Reading an antibody interface on a mycobacterial DUF222 protein

The starting design is an antibody Fv whose heavy chain lies against helices of a DUF222 domain-containing protein from Mycobacterium, while its light chain meets the neighbouring loops.

Target: MEQLLKRVEKGSQVRGSDDDRVLEELKLHRDATPEGDLRSALAWLCNAQSRITSSPTTAHSREVLLAAYEVKRILATAGGTRR

Starting design: VH: EVQLQESGPGLVKPSETLSLTCTVSGFSLTKYDVSWVRQPPGKGLEWLGVMYFVEFENYNSVFKSRLTISKDNSKNQVSLKLSSVTAADTAVYYCARGGYRTNLLEYWGQGTLVTVSS VL: DIVLTQSPDSLAVSLGERATINCRASESLYEDGTNYLHWFQQKPGQPPKLLIYRASNRASGIPDRFSGSGSRTDFTLTISSLQAEDVAVYYCHQNLYFPLTFGGGTKVEIK

Here is the predicted structure of the unmutated complex.
């Protein structure tokens, strides 16, 4: 997941990213994630990534970064609660 | 009242690092993006990059290898560092605030002239 | 990168006459019903000041003698009756695609 998010962030900074597998990999992670906050954030990120892939605007770039930030926030909160 | 103010040394020697600070007031760096734009004397405007409110940067590729933008939300400061400067980097440097969910540069600082000279 | 080409480079207009400035984009700036082309005014020693946003909307406090028109790749800034305080350099600007870019500027002077 961490490496995939780095690829998402890199692609959002350029117009016309050549990494065309990012969306499909995000969908696999979403579909493997149980219902809850993380799956909802991954769904948002998938939708944002689809929009930037179709139209690489500054607005769509910003939405991808927001969604990626939310996924990272949820993972950090879960990782911060060690057992 | 939204305000932005650039500060830093007015003179920088060639090959050294240009370092500037944009101090903001009237808004939160946790809610708005800030861009850096420069203007060489008698010439046009060049967008350098943006610091997003989520602490992520995007740089103009022309400057990417030499440029660092950072911020400190608690100090209301956005910083610019440009390494390995030459006379071509002599310019007025501006910071400008984007709008909510946009990169429309509505509010600008007064600018600060940086001269690169021996 | 989106190249914005302004014409003319400089323009001399008599007081009270019309000034027309053109900006051509190397690609369409139209997305989802909006043109992401903006106009700035810059007077000597001052930062740029937003005049027109999204092709045709006047920014707050801008006199109605300033108007913007155009779509996609071809845009126009019009000053319907030039005033002495309108002597400045005018820039078009796009924020649809990174990197954000500006036109080369048009200097407007009194004839």
């Amino acid at each position: 997941m961490e490496q995939l998010l780095k690829r998402v962030e890199k692609g959002s900074q350029v117009r016309g990213s050549d990494d065309d597998r990012v969306l499909e990999e995000l969908k696999l992670h979403r579909d493997a994630t149980p219902e809850g906050d993380l799956r909802s954030a991954l769904a948002w990120l998938c939708n944002a990534q689809s929009r930037i892939t179709s139209s690489p605007t500054t607005a769509h770039s910003r939405e991808v970064l927001l969604a990626a930030y939310e996924v990272k926030r949820i993972l950090a909160t879960a990782g911060g609660t060690r057992r | 009242e939204v305000q932005l103010q650039e500060s830093g040394p007015g003179l920088v020697k060639p090959s050294e690092t240009l370092s500037l600070t944009c101090t903001v007031s009237g808004f939160s760096l946790t809610k708005y993006d800030v861009s850096w734009v420069r203007q060489p004397p008698g010439k046009g405007l060049e967008w350098l990059g943006v610091m997003y409110f989520v602490e992520f940067e995007n740089y103009n590729s022309v400057f990417k290898s030499r440029l660092t933008i950072s911020k400190d939300n608690s100090k209301n400061q956005v910083s610019l560092k440009l390494s390995s400067v030459t006379a071509a980097d002599t310019a007025v440097y501006y910071c400008a605030r984007g709008g909510y969910r946009t990169n429309l540069l509505e509010y600008w600082g007064q600018g600060t002239l940086v001269t690169v000279s021996s | 990168d989106i190249v914005l080409t302004q014409s003319p480079d400089s323009l001399a207009v008599s007081l009270g006459e019309r000034a027309t400035i053109n900006c051509r984009a190397s690609e369409s700036l139209y997305e989802d019903g909006t043109n992401y082309l903006h106009w700035f005014q810059q007077k000597p020693g001052q930062p740029p000041k937003l005049l027109i946003y999204r092709a045709s909307n006047r920014a707050s406090g801008i006199p109605d003698r300033f108007s913007g028109s155009g779509s996609r790749t071809d845009f126009t800034l019009t000053i319907s009756s030039l005033q002495a305080e309108d002597v400045a350099v005018y820039y078009c600007h796009q924020n649809l695609y990174f990197p954000l870019t500006f036109g080369g500027g048009t200097k407007v002077e009194i004839k």

Numbering runs sequentially along each chain rather than by an antibody convention. All structures and binding outcomes here are computed predictions, with no affinity measurements behind them.

Heavy-chain Asp33 forms a salt bridge with target Arg62, and heavy-chain residues 52 to 58 in CDR-H2 cover target Glu9, Gln13, Arg62, Leu65, Leu66 and Tyr69. Light-chain Glu27 pairs with target Arg15, while CDR-L3 follows target Pro56 to Thr58. Each trial modifies the reference, meaning the best design so far.

What does light-chain Glu31→His do? The modelled interaction stays about the same. This CDR-L1 position gives up its hydrogen bond to target Ser55 but still rests against target Thr57, suggesting that the bond contributes little. The reference is unchanged.

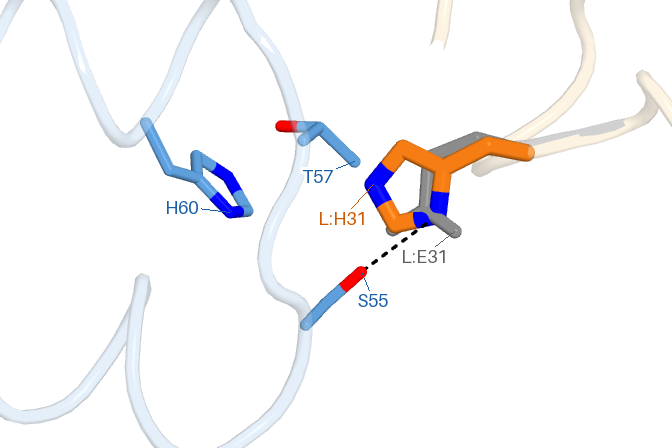
Light-chain Glu31→His beside target Ser55, Thr57 and His60, with the old side chain gray, the new one orange and target residues blue. Dashes in these pictures mark polar contacts in a single prediction; the discussion ignores those that don't recur across predictions.

What happens with heavy-chain Asp33→Asn and Tyr100→Phe plus light-chain Leu96→Val and Leu100→Ser? The modelled interaction gets much weaker, and the antibody cannot be placed reliably. Neutral Asn cannot reproduce the salt bridge to target Arg62, and Val shortens a side chain that lay against target Thr57. Either could matter, whereas both residues numbered 100 had little target contact, but no replacement is isolated.

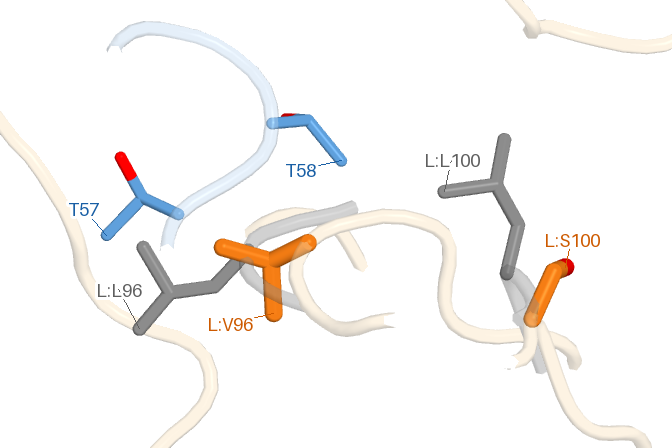
Light-chain Leu96→Val and Leu100→Ser with target Thr57 and Thr58.

How do heavy-chain Val54→Gly and light-chain Leu96→Tyr fare? They leave the modelled interaction far weaker, with no dependable binding geometry. Gly removes the side chain that touched target Tyr69, and Tyr adds bulk where the light-chain backbone bonded to target Thr58. Lost packing and crowding are both plausible causes.

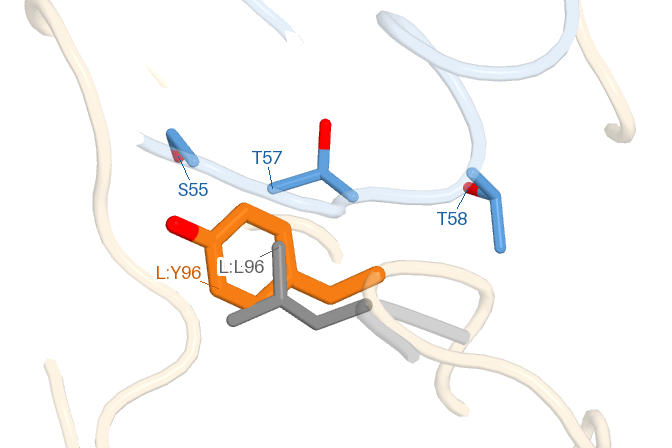
Light-chain Leu96→Tyr with target Ser55, Thr57 and Thr58.

What follows from heavy-chain Tyr52→Asn and Arg101→Gln with light-chain Leu96→Thr and Leu100→Ser? The modelled interaction gets weaker. The heavy-chain Tyr52 ring lay against target Arg62 and Leu65, whereas Asn only grazes Gln13 and Leu65. Light-chain Thr96 preserves the contacts with target Thr57 and Thr58, and the other two positions contribute little contact before or after. Losing the ring may be the main cost, one that new light-chain contacts with target His60 do not offset.

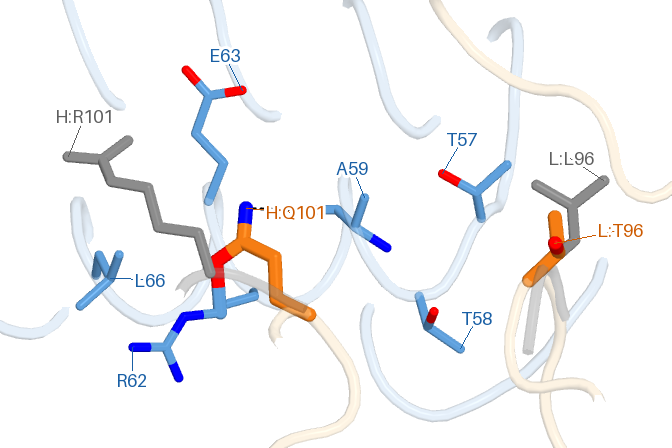
Light-chain Leu96→Thr and heavy-chain Arg101→Gln with target Thr57, Thr58, Ala59, Arg62, Glu63 and Leu66.

What about light-chain Asn95→Gly alone? The modelled interaction gets stronger, and this design becomes the reference. The bond to target Thr58 survives because it uses the binder's backbone. Heavy-chain Arg101 and Thr102 gain backbone hydrogen bonds to target Arg62, and heavy-chain Tyr52 reaches Gln13, although heavy-chain Phe53 leaves Arg62. The loops may settle differently, but the local contacts do not show why.

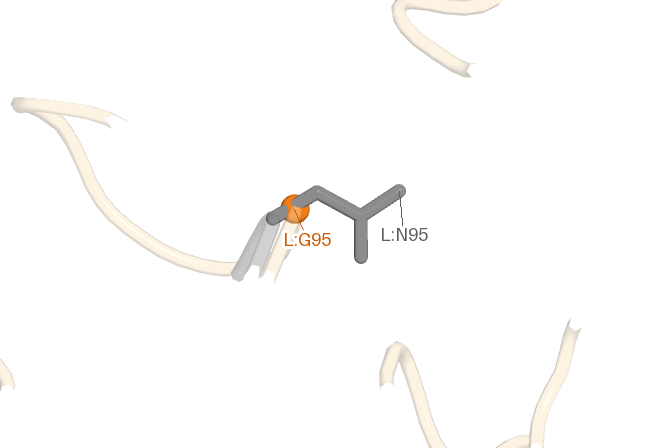
Light-chain Asn95→Gly, with no target residue near enough to draw.

What comes of heavy-chain Val54→Ile and Phe56→Tyr with light-chain Gly95→Asp and Phe98→Trp? The modelled interaction strengthens, and all four enter the reference. Heavy-chain Ile54 extends from target Tyr69 to Leu65 and Leu66, as suits a larger hydrophobic side chain. Heavy-chain Tyr56 adds a hydrogen bond to target Glu9. Light-chain Trp98 keeps target Thr58 and also touches and bonds to Ser61, while light-chain Asp95 retains the backbone bond to Thr58. Fuller coverage probably helps, though the credit cannot be divided.

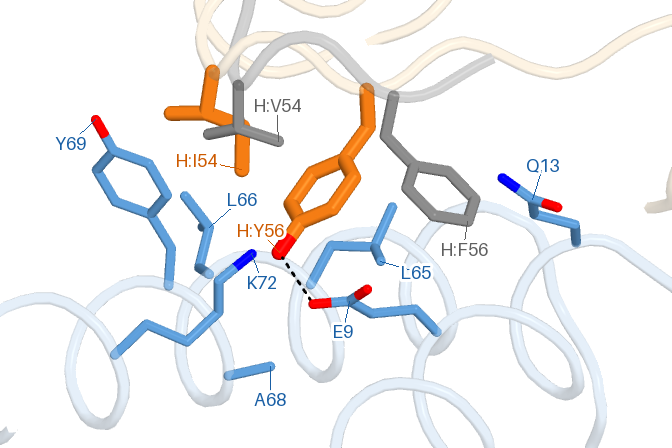
Heavy-chain Phe56→Tyr and Val54→Ile with target Glu9, Gln13, Leu65, Leu66, Ala68, Tyr69 and Lys72.

How does the design respond to heavy-chain Asn58→Tyr and light-chain Leu96→Lys? Its modelled interaction becomes much weaker, so the reference stands. Both positions keep their contacts, with target Gln13 and with Thr57 and Thr58 respectively. Light-chain Trp98 loses its bond to target Ser61, but the contacts hardly explain so large a decline.

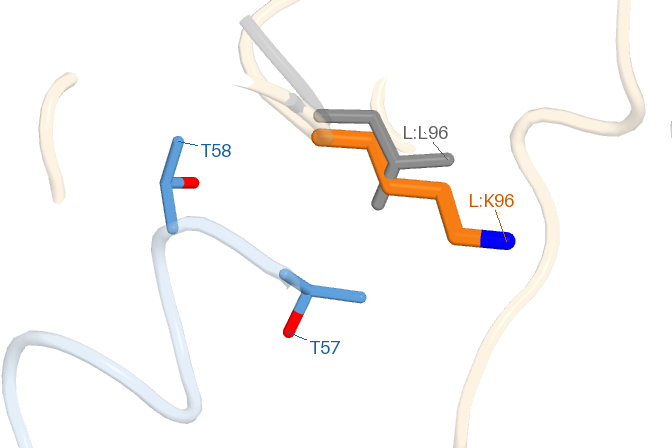
Light-chain Leu96→Lys with target Thr57 and Thr58.

And heavy-chain Asn58→Ser with light-chain Tyr97→Lys? The result is a far weaker modelled interaction. Ser scarcely reaches target Gln13, whose backbone Asn had bonded. The Tyr ring spanned target Arg15, Pro56 and Thr57, but Lys keeps only Thr57, and light-chain Glu27 loses its salt bridge to Arg15. A positive side chain may be unwelcome so near that arginine.

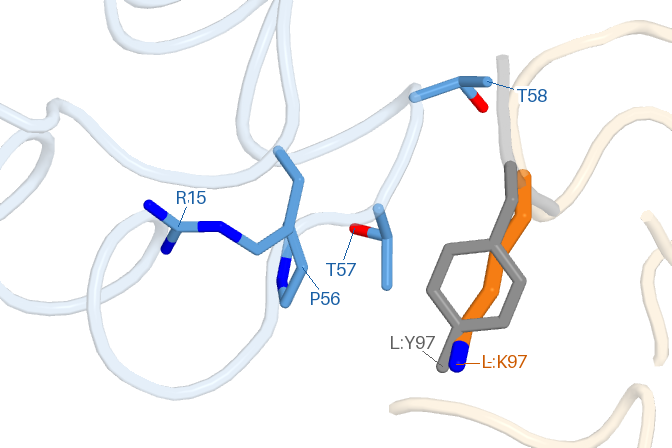
Light-chain Tyr97→Lys with target Arg15, Pro56, Thr57 and Thr58.

What if heavy-chain Glu57→Thr accompanies light-chain Glu31→His? The modelled interaction gets stronger, and both are carried into the reference. The new Thr keeps the backbone bond to target Gln13, and His again stays against target Thr57 without bonding to Ser55. Light-chain Trp98 gains a bond to the backbone of target Ser12, while heavy-chain Tyr56 loses its bond to Glu9. Since His alone made little difference earlier, the heavy-chain replacement may matter more, but that test used another background.

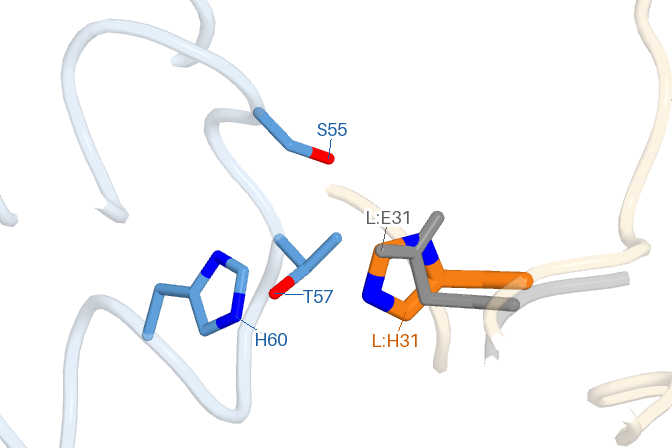
Light-chain Glu31→His with target Ser55, Thr57 and His60.

What is the effect of heavy-chain Tyr56→Met and light-chain Leu100→Met? The modelled interaction weakens sharply. Heavy-chain Met56 still touches target Glu9 and Leu65, and light-chain position 100 loses only a marginal contact with Thr58. A flexible chain may fit less well than a flat ring, though the contacts alone do not account for the drop.

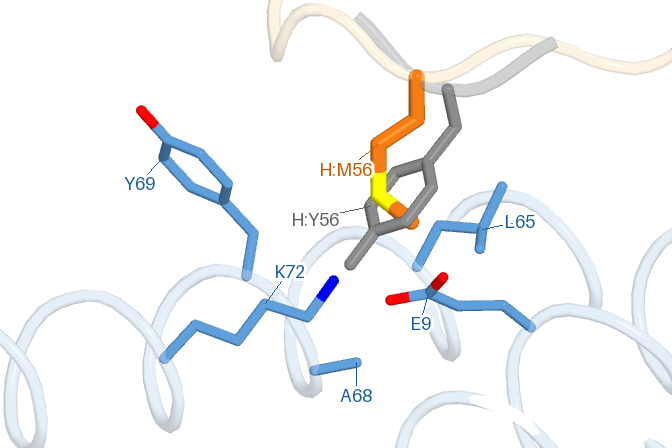
Heavy-chain Tyr56→Met with target Glu9, Leu65, Ala68, Tyr69 and Lys72.

Where do heavy-chain Thr57→Ala, Asn58→Gln and Thr102→Ser lead, together with light-chain His31→Tyr? They give a much weaker modelled interaction. Heavy-chain positions 57 and 102 lose their backbone bonds to target Gln13 and Arg62 respectively, although heavy-chain Gln58 still touches Gln13. Light-chain Tyr31 gains a bond to target His60, but light-chain Tyr97 slips from Arg15 and Trp98 loses contacts with Ser12 and Ser61. These scattered losses suggest a shift in how the antibody sits.

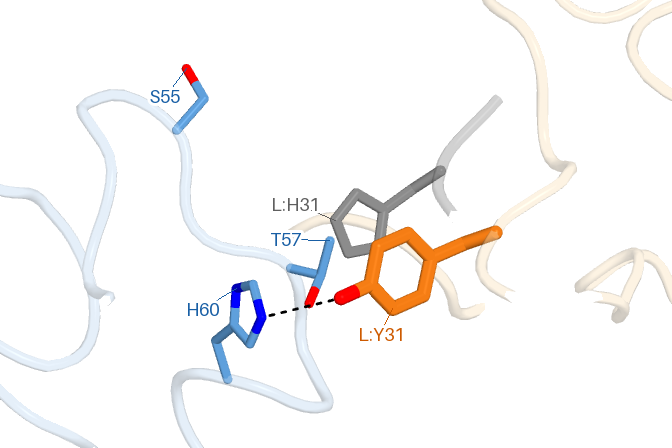
Light-chain His31→Tyr with target Ser55, Thr57 and His60.

How do heavy-chain Tyr56→Val and light-chain Tyr97→Glu work out? The modelled interaction is much weaker. Val keeps target Leu65 but falls short of Glu9. The new Glu forms a salt bridge with target Arg15, yet abandons Pro56 and Thr57, and light-chain Glu27 loses its own bridge. Exchanging one charge pair for another apparently cannot repay the loss of two rings.

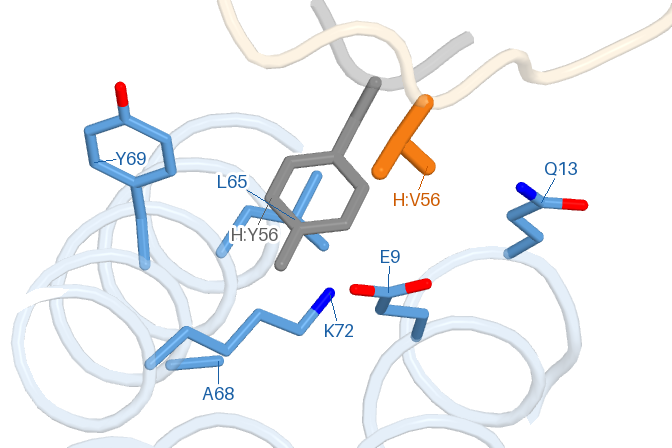
Heavy-chain Tyr56→Val with target Glu9, Gln13, Leu65, Ala68, Tyr69 and Lys72.

What do heavy-chain Tyr56→Arg and Asn58→Leu bring? They weaken the modelled interaction greatly. Arg pairs with target Glu9 and touches Tyr69, but leaves Leu65 and approaches the like charge of Lys72. Leu remains against target Gln13, while light-chain Trp98 loses contacts with Ser12 and Ser61. Repulsion and lost hydrophobic cover may outweigh the salt bridge.

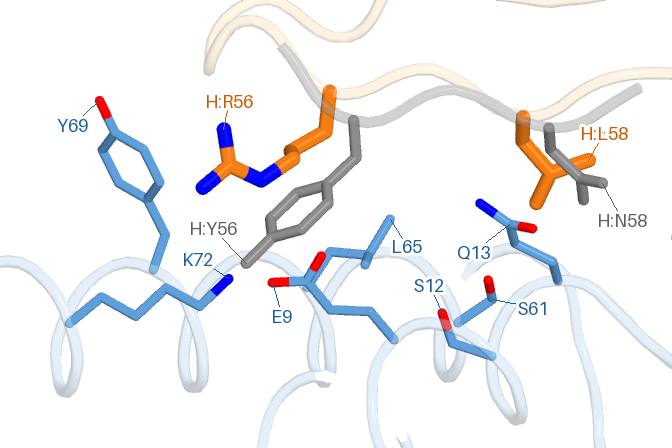
Heavy-chain Tyr56→Arg and Asn58→Leu with target Glu9, Ser12, Gln13, Ser61, Leu65, Tyr69 and Lys72.

What does heavy-chain Tyr56→His do by itself? The modelled interaction gets weaker. His still meets target Glu9 and Leu65, but heavy-chain Ile54 loses Leu66 and light-chain Trp98 loses its bond to Ser12. This isolated replacement suggests that a large, fairly hydrophobic ring suits the site better than a small polar one.

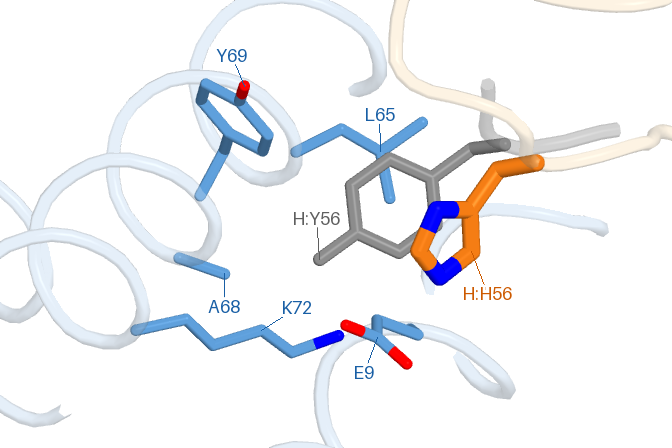
Heavy-chain Tyr56→His with target Glu9, Leu65, Ala68, Tyr69 and Lys72.

What results from heavy-chain Thr102→Arg and light-chain His31→Tyr? The modelled interaction weakens. The new Tyr spreads from target Thr57 to Ser55 and His60, but heavy-chain position 102 loses its backbone bond to Arg62, and heavy-chain Asn103 its bond to Thr58. Ser at 102 also lacked the Arg62 bond, so Thr may help shape CDR-H3, although both trials included light-chain Tyr31.

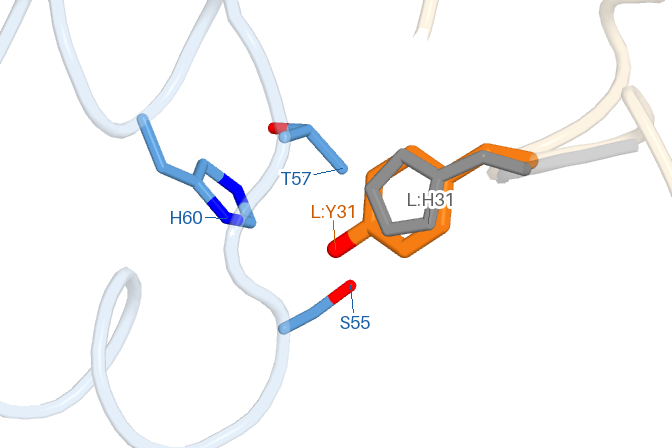
Light-chain His31→Tyr with target Ser55, Thr57 and His60.

The best design overall is the reference from the ninth trial. It carries heavy-chain Val54→Ile, Phe56→Tyr and Glu57→Thr, and light-chain Glu31→His, Asn95→Asp and Phe98→Trp. Its modelled interaction is much stronger than the starting design's, with moderate confidence in the predicted interface.

Final design: VH: EVQLQESGPGLVKPSETLSLTCTVSGFSLTKYDVSWVRQPPGKGLEWLGVMYFIEYTNYNSVFKSRLTISKDNSKNQVSLKLSSVTAADTAVYYCARGGYRTNLLEYWGQGTLVTVSS VL: DIVLTQSPDSLAVSLGERATINCRASESLYHDGTNYLHWFQQKPGQPPKLLIYRASNRASGIPDRFSGSGSRTDFTLTISSLQAEDVAVYYCHQDLYWPLTFGGGTKVEIK

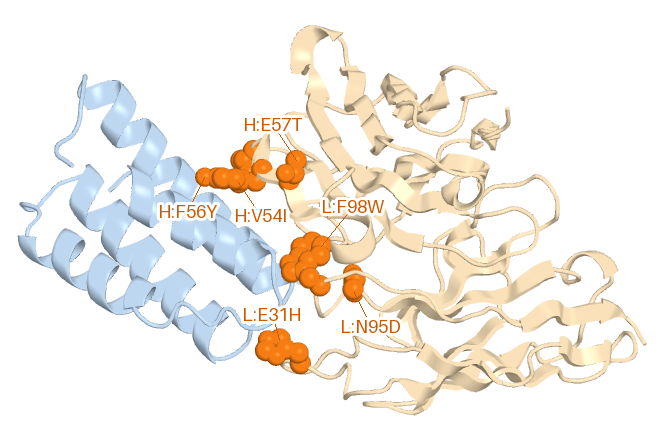
The whole final complex, with the target pale blue, the binder pale orange and side chains that differ from the start as orange spheres.

For this target, the predictions favor broad hydrophobic cover of Leu65, Leu66 and Tyr69, supplied by aromatic rings at heavy-chain 52, 53 and 56 and Ile at 54. They favor acidic partners for target Arg62 and Arg15, at heavy-chain 33 and light-chain 27. Along the target's Pro56 to Ser61 stretch, they favor light-chain Leu96, Tyr97 and Trp98, with backbone bonds to Thr58. Compact polar residues, heavy-chain Thr57, Asn58 and Thr102, suit the approaches to target Gln13 and Arg62.

Much of this evidence comes from combined replacements. With that caution, the predictions argue against shrinking the interface rings, trading them for charged side chains even when a salt bridge results, or disturbing the loop residues that make backbone hydrogen bonds in exchange for extra contact with target His60.